# Side-chain recognition between a minibinder and a Bacillaceae hydrolase

A phenylalanine sits in a helix on the surface of this Bacillaceae hydrolase, flanked by prolines and other aromatic rings. It belongs to the site addressed here by a 68-residue helical minibinder. All structures and binding effects described are computed estimates that await experimental confirmation.

Target sequence: MAELKGIEILTIEKNSFVIHPTLIWDEKQTLLIDTGMPGFMEDINVVMAKANKSLEDLTGILLTHQDIDHIGSLPEILTACTQYLTIYAHEGDIPFIEGDIPLLKANPDNFSEKEWESLPDPFKFIYLHPPKAKVTASLHDNQLLDIDGGIEIIHTPGHTPGHISLFHKRSGTLVAGDALLAEDGRLQHPDPVNTPNMELAIQSLKKLLAYPIKQIVCFHGGMVTENIQEQLEGLVQSKAL

Starting binder: MRRRKSIAEEFAELLGLSEEDFRRYVRIIFGRPEVAEVIEAMIRYFEFEGTPRAKAYAEMYKKGKRQI

Backbone model:
């Protein structure tokens, strides 16, 4: 029997590749948070069965940010689904997600001319033709979505300009996106290689101290449940490098 | 008997890259560099894209994946 409301961590593990998109639902709405890599639509559908849900049950998709491993299957899902889906993202990432400008981390200008010319053509193709989709609902800091007892939007820029984390009030779960990583049950700063503005990203973590967080889901690294406040305080005080 | 090449070695060779460079590009594009699923995702992405050039890339990656 399906639960009428809930939150489920949709862990996808294929060989050593592990990501943790999240599903939140109630009697009226079913929200998928991030869509994994390109080509992960069926993998997402399979893991949604943990909540007795399928892609046909979706009413919305929320993108924590623009990176390819978060927006990757969104075009496929939109093509496959016949129902209307509300697509949520923070305004700071919308132009990237919609393809009006190159993705921040897949921009040819990130490479020297020599480096760009040495990239194999299939990688250049991905950089020039990333997944994209129209966003239908712009999100702002401190916005409350009325799903399963309330989801508060937290603007956590630094990893990308429009990066958001979500606080699920009923469960006390923070869905971090890439504002945090986890390794062996310990929180980490976001990846310095993929975080253009680390100083801003660390400043963003200070916002999280204001929330009564019982557990954190990191898209990379999974669930963290122990000593949350102490770990966050430590990350706010330290440097990533 | 030669050693079995890693997935990263096989695809780096296919693309004319060092393994180090291939893993670096994967990390930049996809966050965490678990190469096998990146390759599968690239195949599916190119198949979904569907243009003649994208289909050629999908076939190249499928050839590399089958060799692994």
């Amino acid at each position: 029997m399906a639960e009428l409301k809930g939150i489920e961590i949709l862990t996808i593990e294929k060989n050593s590749f592990v990501i943790h998109p999240t599903l939140i639902w109630d009697e009226k709405q079913t929200l998928l948070i991030d869509t994994g890599m390109p080509g992960f639509m069926e993998d997402i559908n399979v893991v949604m069965a943990k909540a007795n849900k399928s892609l046909e049950d979706l009413t919305g998709i929320l993108l924590t940010h623009q990176d390819i491993d978060h927006i990757g299957s969104l075009p496929e899902i939109l093509t496959a689904c016949t129902q209307y889906l509300t697509i949520y993202a923070h305004e700071g990432d919308i132009p990237f997600i919609e393809g009006d400008i190159p993705l921040l981390k897949a921009n040819p200008d990130n490479f020297s001319e020599k480096e760009w010319e040495s990239l194999p053509d299939p990688f250049k193709f991905i950089y020039l033709h990333p997944p994209k989709a129209k966003v239908t609902a712009s999100l702002h800091d401190n916005q409350l979505l009325d799903i399963d007892g309330g989801i508060e939007i937290i603007h956590t820029p630094g990893h990308t300009p429009g990066h958001i984390s979500l606080f699920h009030k009923r469960s006390g779960t923070l869905v971090a996106g890439d504002a945090l990583l986890a390794e062996d049950g310990r929180l980490q700063h976001p990846d310095p290689v993929n975080t253009p503005n680390m100083e801003l990203a660390i400043q963003s973590l200070k916002k999280l101290l204001a929330y009564p967080i019982k557990q954190i889901v990191c898209f990379h690294g999974g669930m963290v449940t122990e000593n949350i406040q102490e770990q966050l305080e430590g990350l706010v005080q330290s440097k990533a490098l | 008997m030669r050693r079995r090449k890693s997935i990263a070695e096989e695809f780096a060779e296919l693309l004319g890259l060092s393994e180090e460079d291939f893993r670096r590009y994967v990390r930049i594009i996809f966050g965490r560099p678990e190469v096998a699923e990146v390759i599968e995702a690239m195949i599916r992405y190119f198949e979904f894209e569907g243009t003649p050039r994208a289909k050629a890339y999908a076939e190249m990656y499928k050839k590399g994946k089958r060799q692994i």

That phenylalanine is the target's Phe123, which forms a nonpolar ridge with Pro120, Pro122, Phe125, Ile126 and Tyr127. Target Met37, Pro38 and Ile68 supply a second patch. Each variant is compared with the template, the best design up to that point, beginning with the starting binder.

## 1. M42W+Y45N

Our calculations indicate that M42W+Y45N disfavors complex formation. In the template, binder Met42 rests on target Phe123 and Ile126, while binder Tyr45 spans target Pro38, Phe125 and Pro131 and hydrogen-bonds to the His129 backbone. The variant cannot be placed reliably. Crowding by tryptophan and loss of the tyrosine ring are both plausible causes.

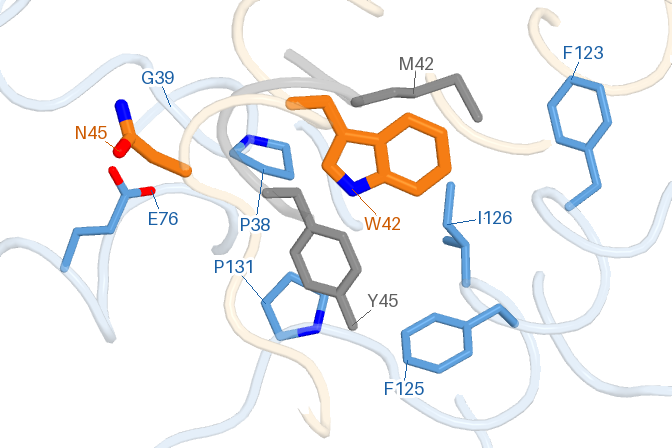
Y45N and M42W overlaid on the template pose, with old side chains gray, new ones orange, and target residues including Pro38, Phe123 and Ile126 blue. These views use one predicted model apiece and draw its polar contacts as dashes; only those that persist from model to model count as bonds in the text.

## 2. F22N+E34D

The F22N+E34D variant should, by prediction, bind less tightly than the template. Binder Phe22 originally meets target Phe123, and binder Glu34 lies against target Ser16 and Phe17. No dependable pose emerges, perhaps because asparagine is a poor partner for the ridge or because aspartate has less reach.

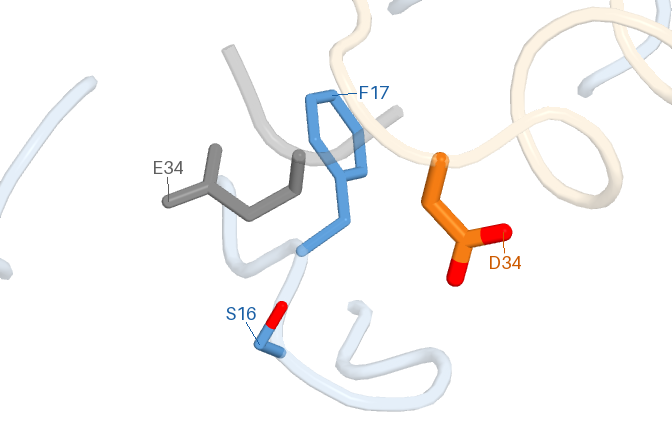
E34D overlaid on the template pose beside target Ser16 and Phe17.

## 3. L15Y

Once L15Y is in the sequence, predicted affinity is essentially unchanged. Binder Leu15 touches target Pro120 and Phe123; tyrosine keeps Pro120 and exchanges Phe123 for Pro122. The trade appears even, and the template stays.

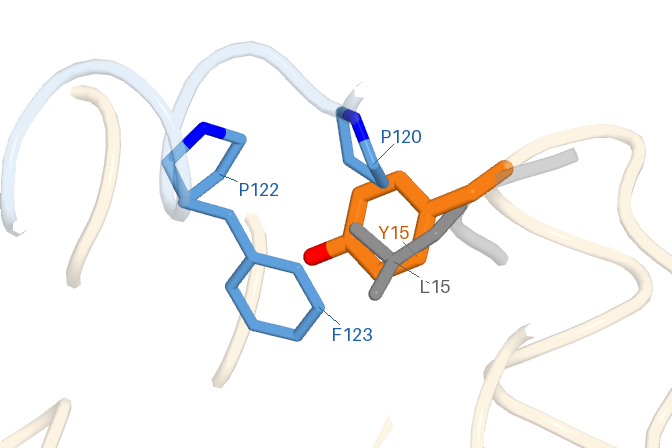
L15Y beside target Pro120, Pro122 and Phe123.

## 4. I28L+F48H

I28L+F48H is predicted to leave the binder less able to bind. Binder Ile28 only grazes target Lys105, Tyr127, Val193 and Asn194, whereas binder Phe48 lies on target Pro75 and Glu76. With the variant's placement uncertain, the contacts cannot say which swap is costly.

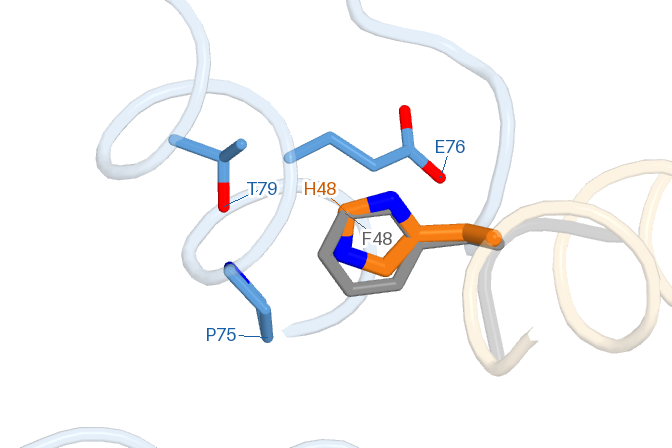
F48H beside target Pro75, Glu76 and Thr79.

## 5. I28Y+F46Y

The calculations indicate that I28Y+F46Y works against complex formation. Binder Phe46 normally sits among target Pro122, Phe125 and Ile126, where an added hydroxyl might lack a partner. Tyrosine also adds bulk at the lightly engaged binder position 28. Neither explanation can be checked without a credible pose.

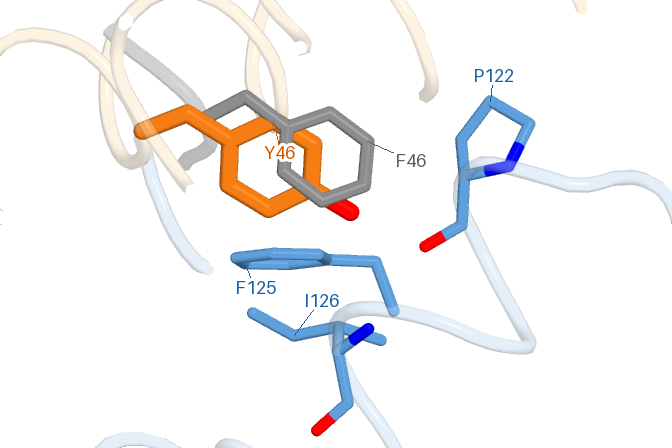
F46Y beside target Pro122, Phe125 and Ile126.

## 6. F30M+F48L

The F30M+F48L variant is expected to bind less tightly than the template. It removes two binder rings: Phe30 from target Met37 and Ile68, and Phe48 from target Pro75 and Glu76. Both replacements are nonpolar, yet the binder finds no clear position, suggesting that shape matters at one site or both.

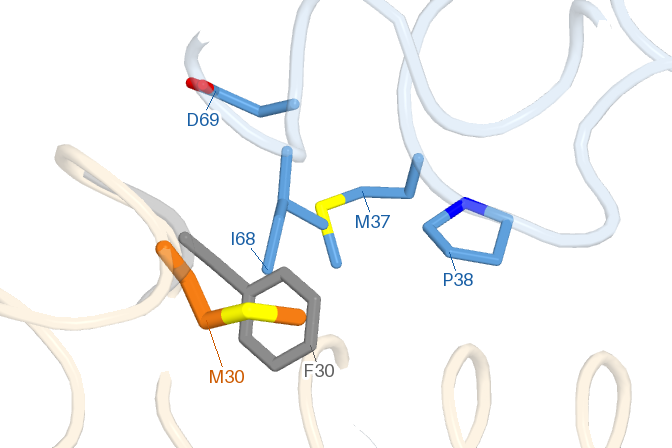
F30M beside target Met37, Pro38, Ile68 and Asp69.

## 7. E49G

With E49G in the sequence, computed affinity is lower. Binder Glu49 leans on target Phe125, probably through its methylene groups. Glycine offers no such surface and also tends to destabilize helices, and either effect could explain the poorly defined complex.

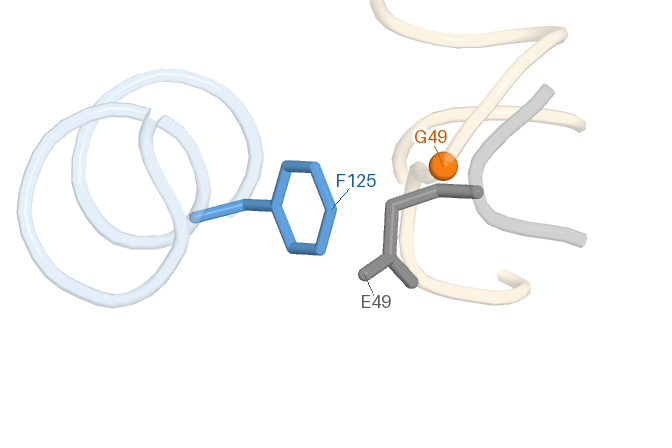
E49G beside target Phe125.

## 8. R27K+F30A

R27K+F30A is modelled as leaving the binder less able to bind. Binder Arg27 forms a salt bridge with target Asp191 in the template, and lysine preserves that charge. Alanine discards the ring that meets target Met37 and Ile68. That is the more drastic change, but the swaps are not separated and the resulting pose is unreliable.

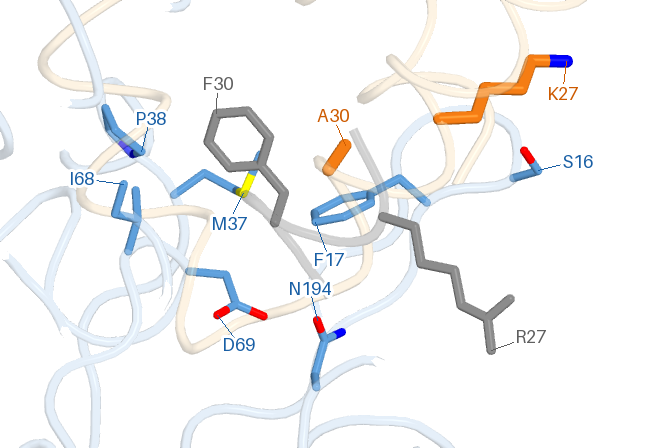
F30A and R27K overlaid on the template pose, with target residues including Met37, Ile68 and Asn194.

## 9. R53Y

Our calculations indicate that R53Y is roughly neutral toward complex formation. Binder Arg53 hardly reaches target Phe125, while tyrosine covers Asp121, Pro122 and Phe125 and hydrogen-bonds to the Asp121 backbone. Losses elsewhere, including binder Tyr25 against target Phe111, may offset these gains. The swap is not kept.

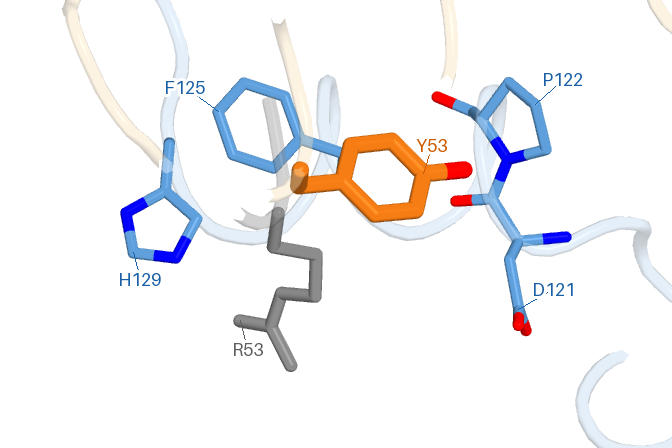
R53Y beside target Asp121, Pro122, Phe125 and His129.

## 10. I29T+R53E

The I29T+R53E variant is predicted to bind far more tightly, and it becomes the template. Binder Ile29 lies against target Phe123 and Tyr127; threonine stays against Tyr127 and adds a hydrogen bond to it. A small, branched alcohol plausibly suits a partner with both a ring and polar groups. Binder Glu53 meanwhile settles onto target Phe125, so the gain belongs to the pair.

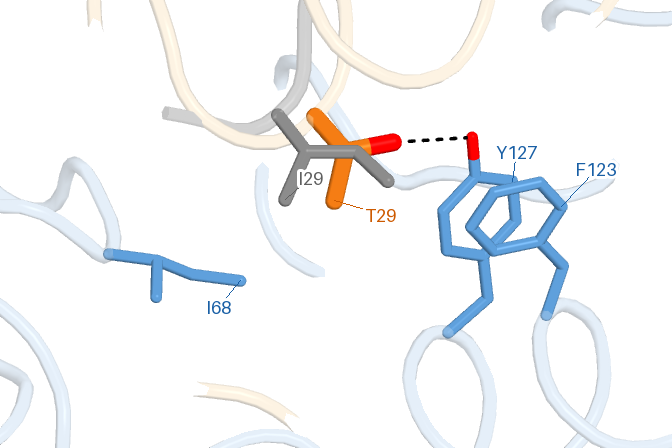
I29T beside target Ile68, Phe123 and Tyr127.

## 11. A41S+E49V

Once A41S+E49V is in place, predicted affinity is higher, and both swaps carry forward. Where binder Ala41 touches target Met37, serine hydrogen-bonds to the target's Pro38 backbone and contacts Gly39 and Phe40. Binder Val49 keeps the contact with target Phe125 without bringing a charge to the ring. Binder Arg44 also gains a salt bridge to target Asp43 and a hydrogen bond to the Gly39 backbone, though it nears the like-charged Lys14. Either swap could supply the benefit.

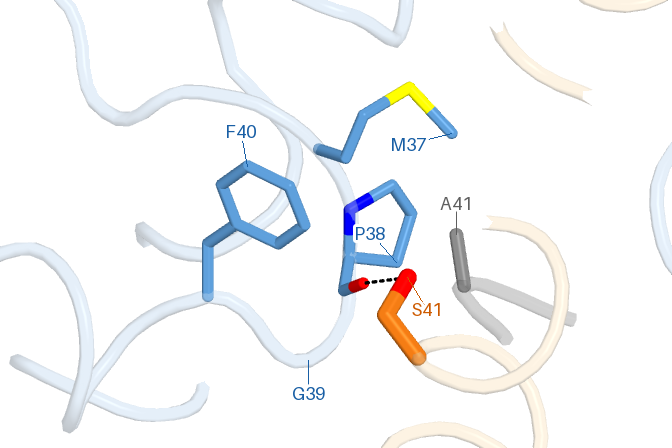
A41S beside target Met37, Pro38, Gly39 and Phe40.

## 12. L17F+T29M

L17F+T29M is predicted to leave the binder much less able to bind. Binder Phe17 extends leucine's contact with target Pro120 to Ser118 and Leu119. Binder Met29 covers target Phe123, Ile126 and Tyr127 but forfeits threonine's hydrogen bond, and binder Tyr25 loses its bond to the target's Ser118 backbone. The broader packing apparently fails to repay these polar losses.

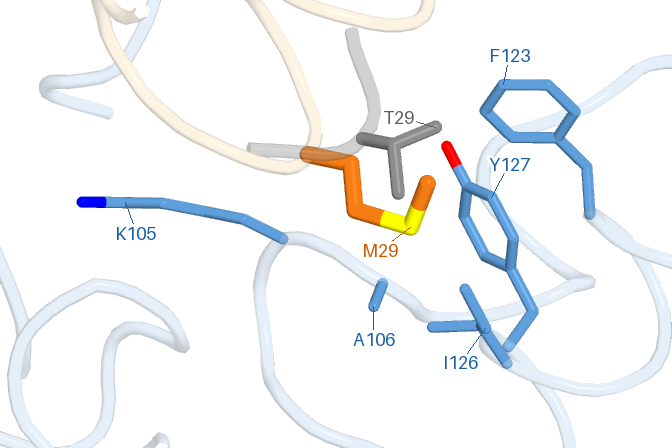
T29M with target residues including Phe123, Ile126 and Tyr127.

## 13. Y25N+E53I

The calculations indicate that Y25N+E53I strongly disfavors complex formation. In the template, binder Tyr25 covers target Leu119, Pro120 and Phe123 and hydrogen-bonds to Ser118. In the variant the binder shifts: its Asn25 bonds to the backbone of target Pro196, and its Ile53 only brushes target Phe125. Removing the ring may release the second helix from the ridge.

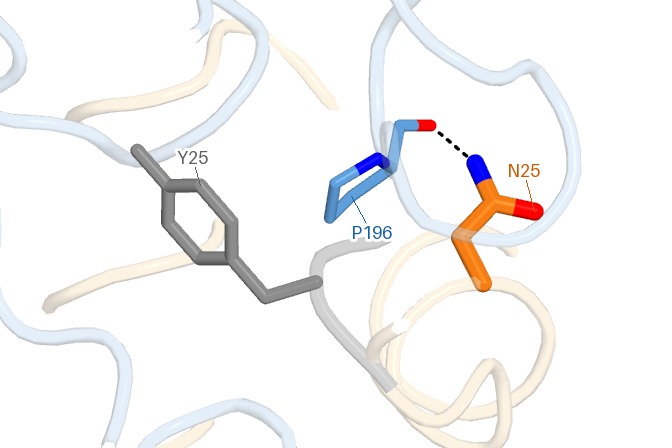
Y25N near target Pro196, with the template binder overlaid on the new pose.

## 14. Y25F+F48H

The Y25F+F48H variant is expected to bind about as well as the template, which is retained. Binder Phe25 loses the hydrogen bonds to target Ser118 but still covers Leu119, Pro120 and Phe123, suggesting that the ring matters more than the hydroxyl. Binder His48 preserves the contacts with target Pro75, Glu76 and Thr79. Its tolerance here casts suspicion on I28L in variant 4, although the templates differ.

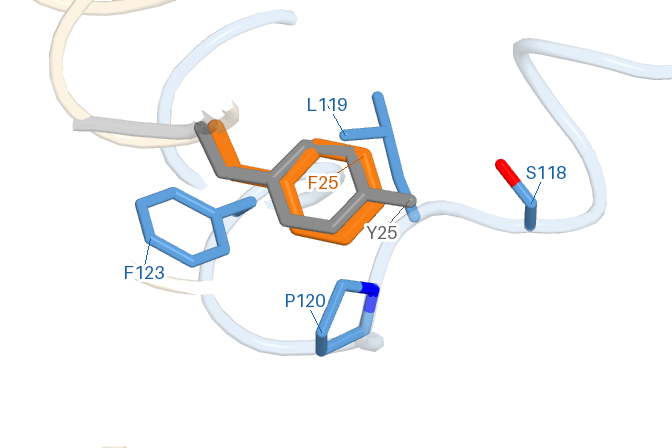
Y25F beside target Ser118, Leu119, Pro120 and Phe123.

## 15. F30L+G31D

With F30L+G31D in the sequence, modelled affinity is far lower. The template's Phe30 fits against target Met37, Ile68 and Ile126, and the backbone of binder Gly31 hydrogen-bonds to target Asn194. The variant has no trustworthy placement. Leucine may fill the patch poorly, or aspartate may distort a loop that relies on glycine's flexibility.

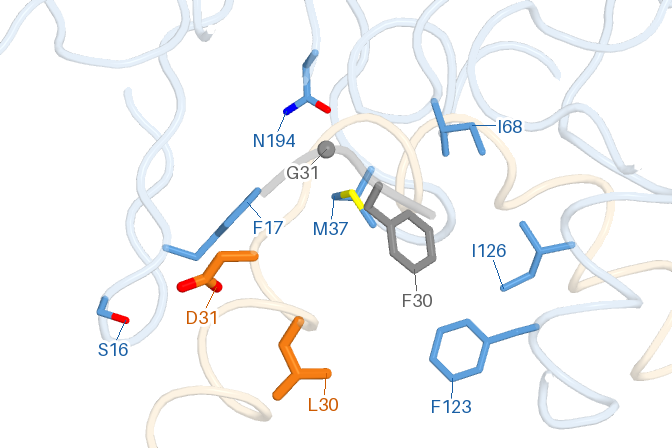
F30L and G31D overlaid on the template pose, with target residues including Met37, Ile68, Ile126 and Asn194.

## 16. Y25N+E34W

Y25N+E34W is predicted to leave the binder far less able to bind. The pose shifts, and neither new side chain holds a lasting contact, so binder position 25 leaves the ridge and position 34 leaves target Phe17. Both variants containing Y25N thus move and fare badly, which implicates the missing ring without isolating it.

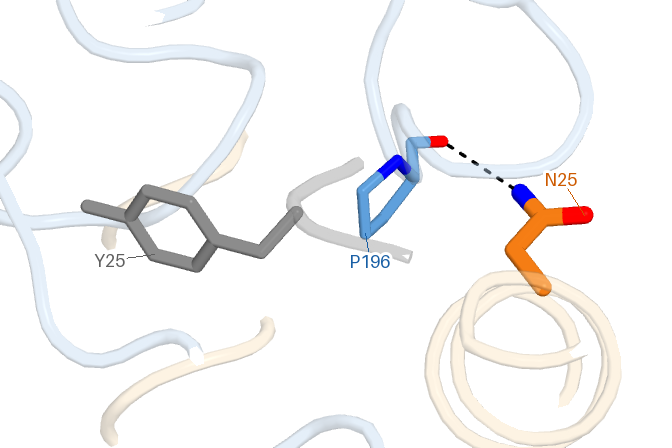
Y25N and target Pro196, with the template binder superimposed on the variant's pose.

## 17. F30A+F48A

Our calculations indicate that F30A+F48A strongly disfavors complex formation. Methyl groups replace the rings that meet two target patches, one around Met37 and Ile68 and the other around Pro75 and Thr79. Losing so much nonpolar surface probably explains why no convincing complex forms.

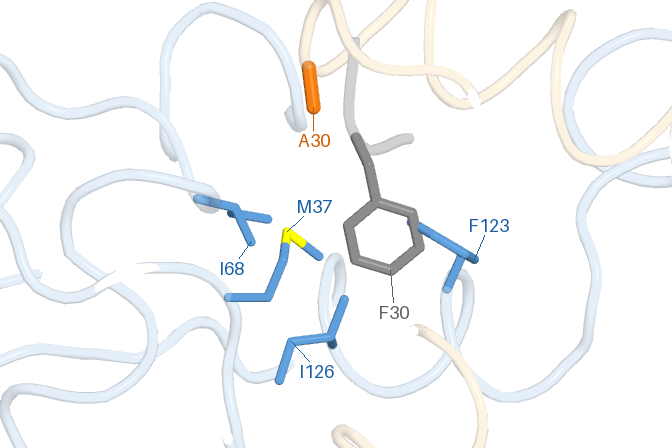
F30A beside target Met37, Ile68, Phe123 and Ile126.

## 18. Y61F

The Y61F variant is predicted to bind far more tightly, and it becomes the template. Binder Tyr61 only skims target Pro122, whereas phenylalanine rests against it. Dropping the hydroxyl may let the ring approach the proline without the cost of desolvating a polar group. Changes elsewhere may also count: binder Arg32 gains target Phe17 and binder Glu37 hydrogen-bonds to target Asn15, while binder Gly31 loses its bond to target Asn194.

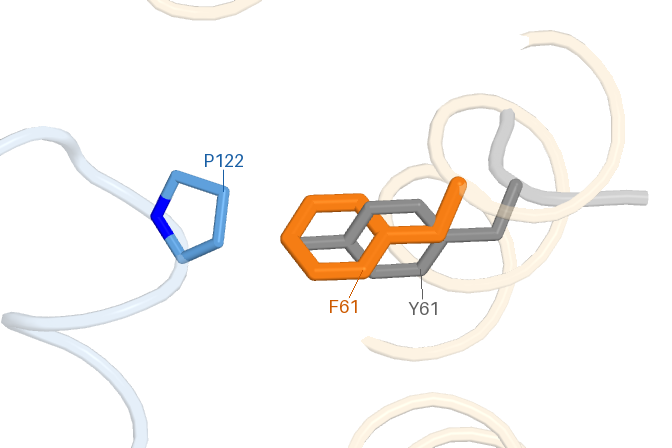
Y61F beside target Pro122.

## What the target asks of a binder

The best design overall is variant 18, which carries I29T+A41S+E49V+R53E+Y61F. It is predicted to bind far better than the starting binder, with a confidently modelled interface.

Final binder: MRRRKSIAEEFAELLGLSEEDFRRYVRITFGRPEVAEVIESMIRYFEFVGTPEAKAYAEMFKKGKRQI

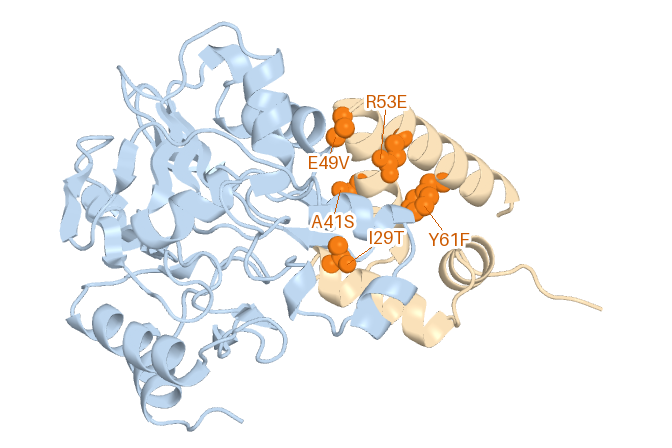
The whole final complex, with the target pale blue, the binder pale orange, and side chains that differ from the start as orange spheres.

The predictions favor a binder that surrounds the target's ridge, from Pro120 to Ile126, with rings and other nonpolar groups. Binder Phe22, Tyr25, Met42, Tyr45, Phe46, Val49 and Tyr57 provide that surface, and Phe61 against target Pro122 is the one gain traced to a single swap. On the binder, position 25 appears to accept tyrosine or phenylalanine, and position 48 phenylalanine or histidine. Binder Phe30 is best kept against target Met37 and Ile68, since every variant replacing it ranks lower, though always alongside another swap.

The favored designs also place small hydroxyl side chains next to hydrogen-bond partners: binder Thr29 at target Tyr127, and binder Ser41 at the target's Pro38 backbone. These share their credit with binder Glu53 and Val49, respectively, both on target Phe125. Binder Arg27 and Arg44 add salt bridges to target Asp191 and Asp43.

The predictions argue against glycine at binder position 49 and, with the caution that paired swaps require, against methionine at 29 or trading interface rings for asparagine or alanine. They give no reason to add bulk merely to gain contacts, as tyrosine at binder position 15 or 53 brings no computed advantage.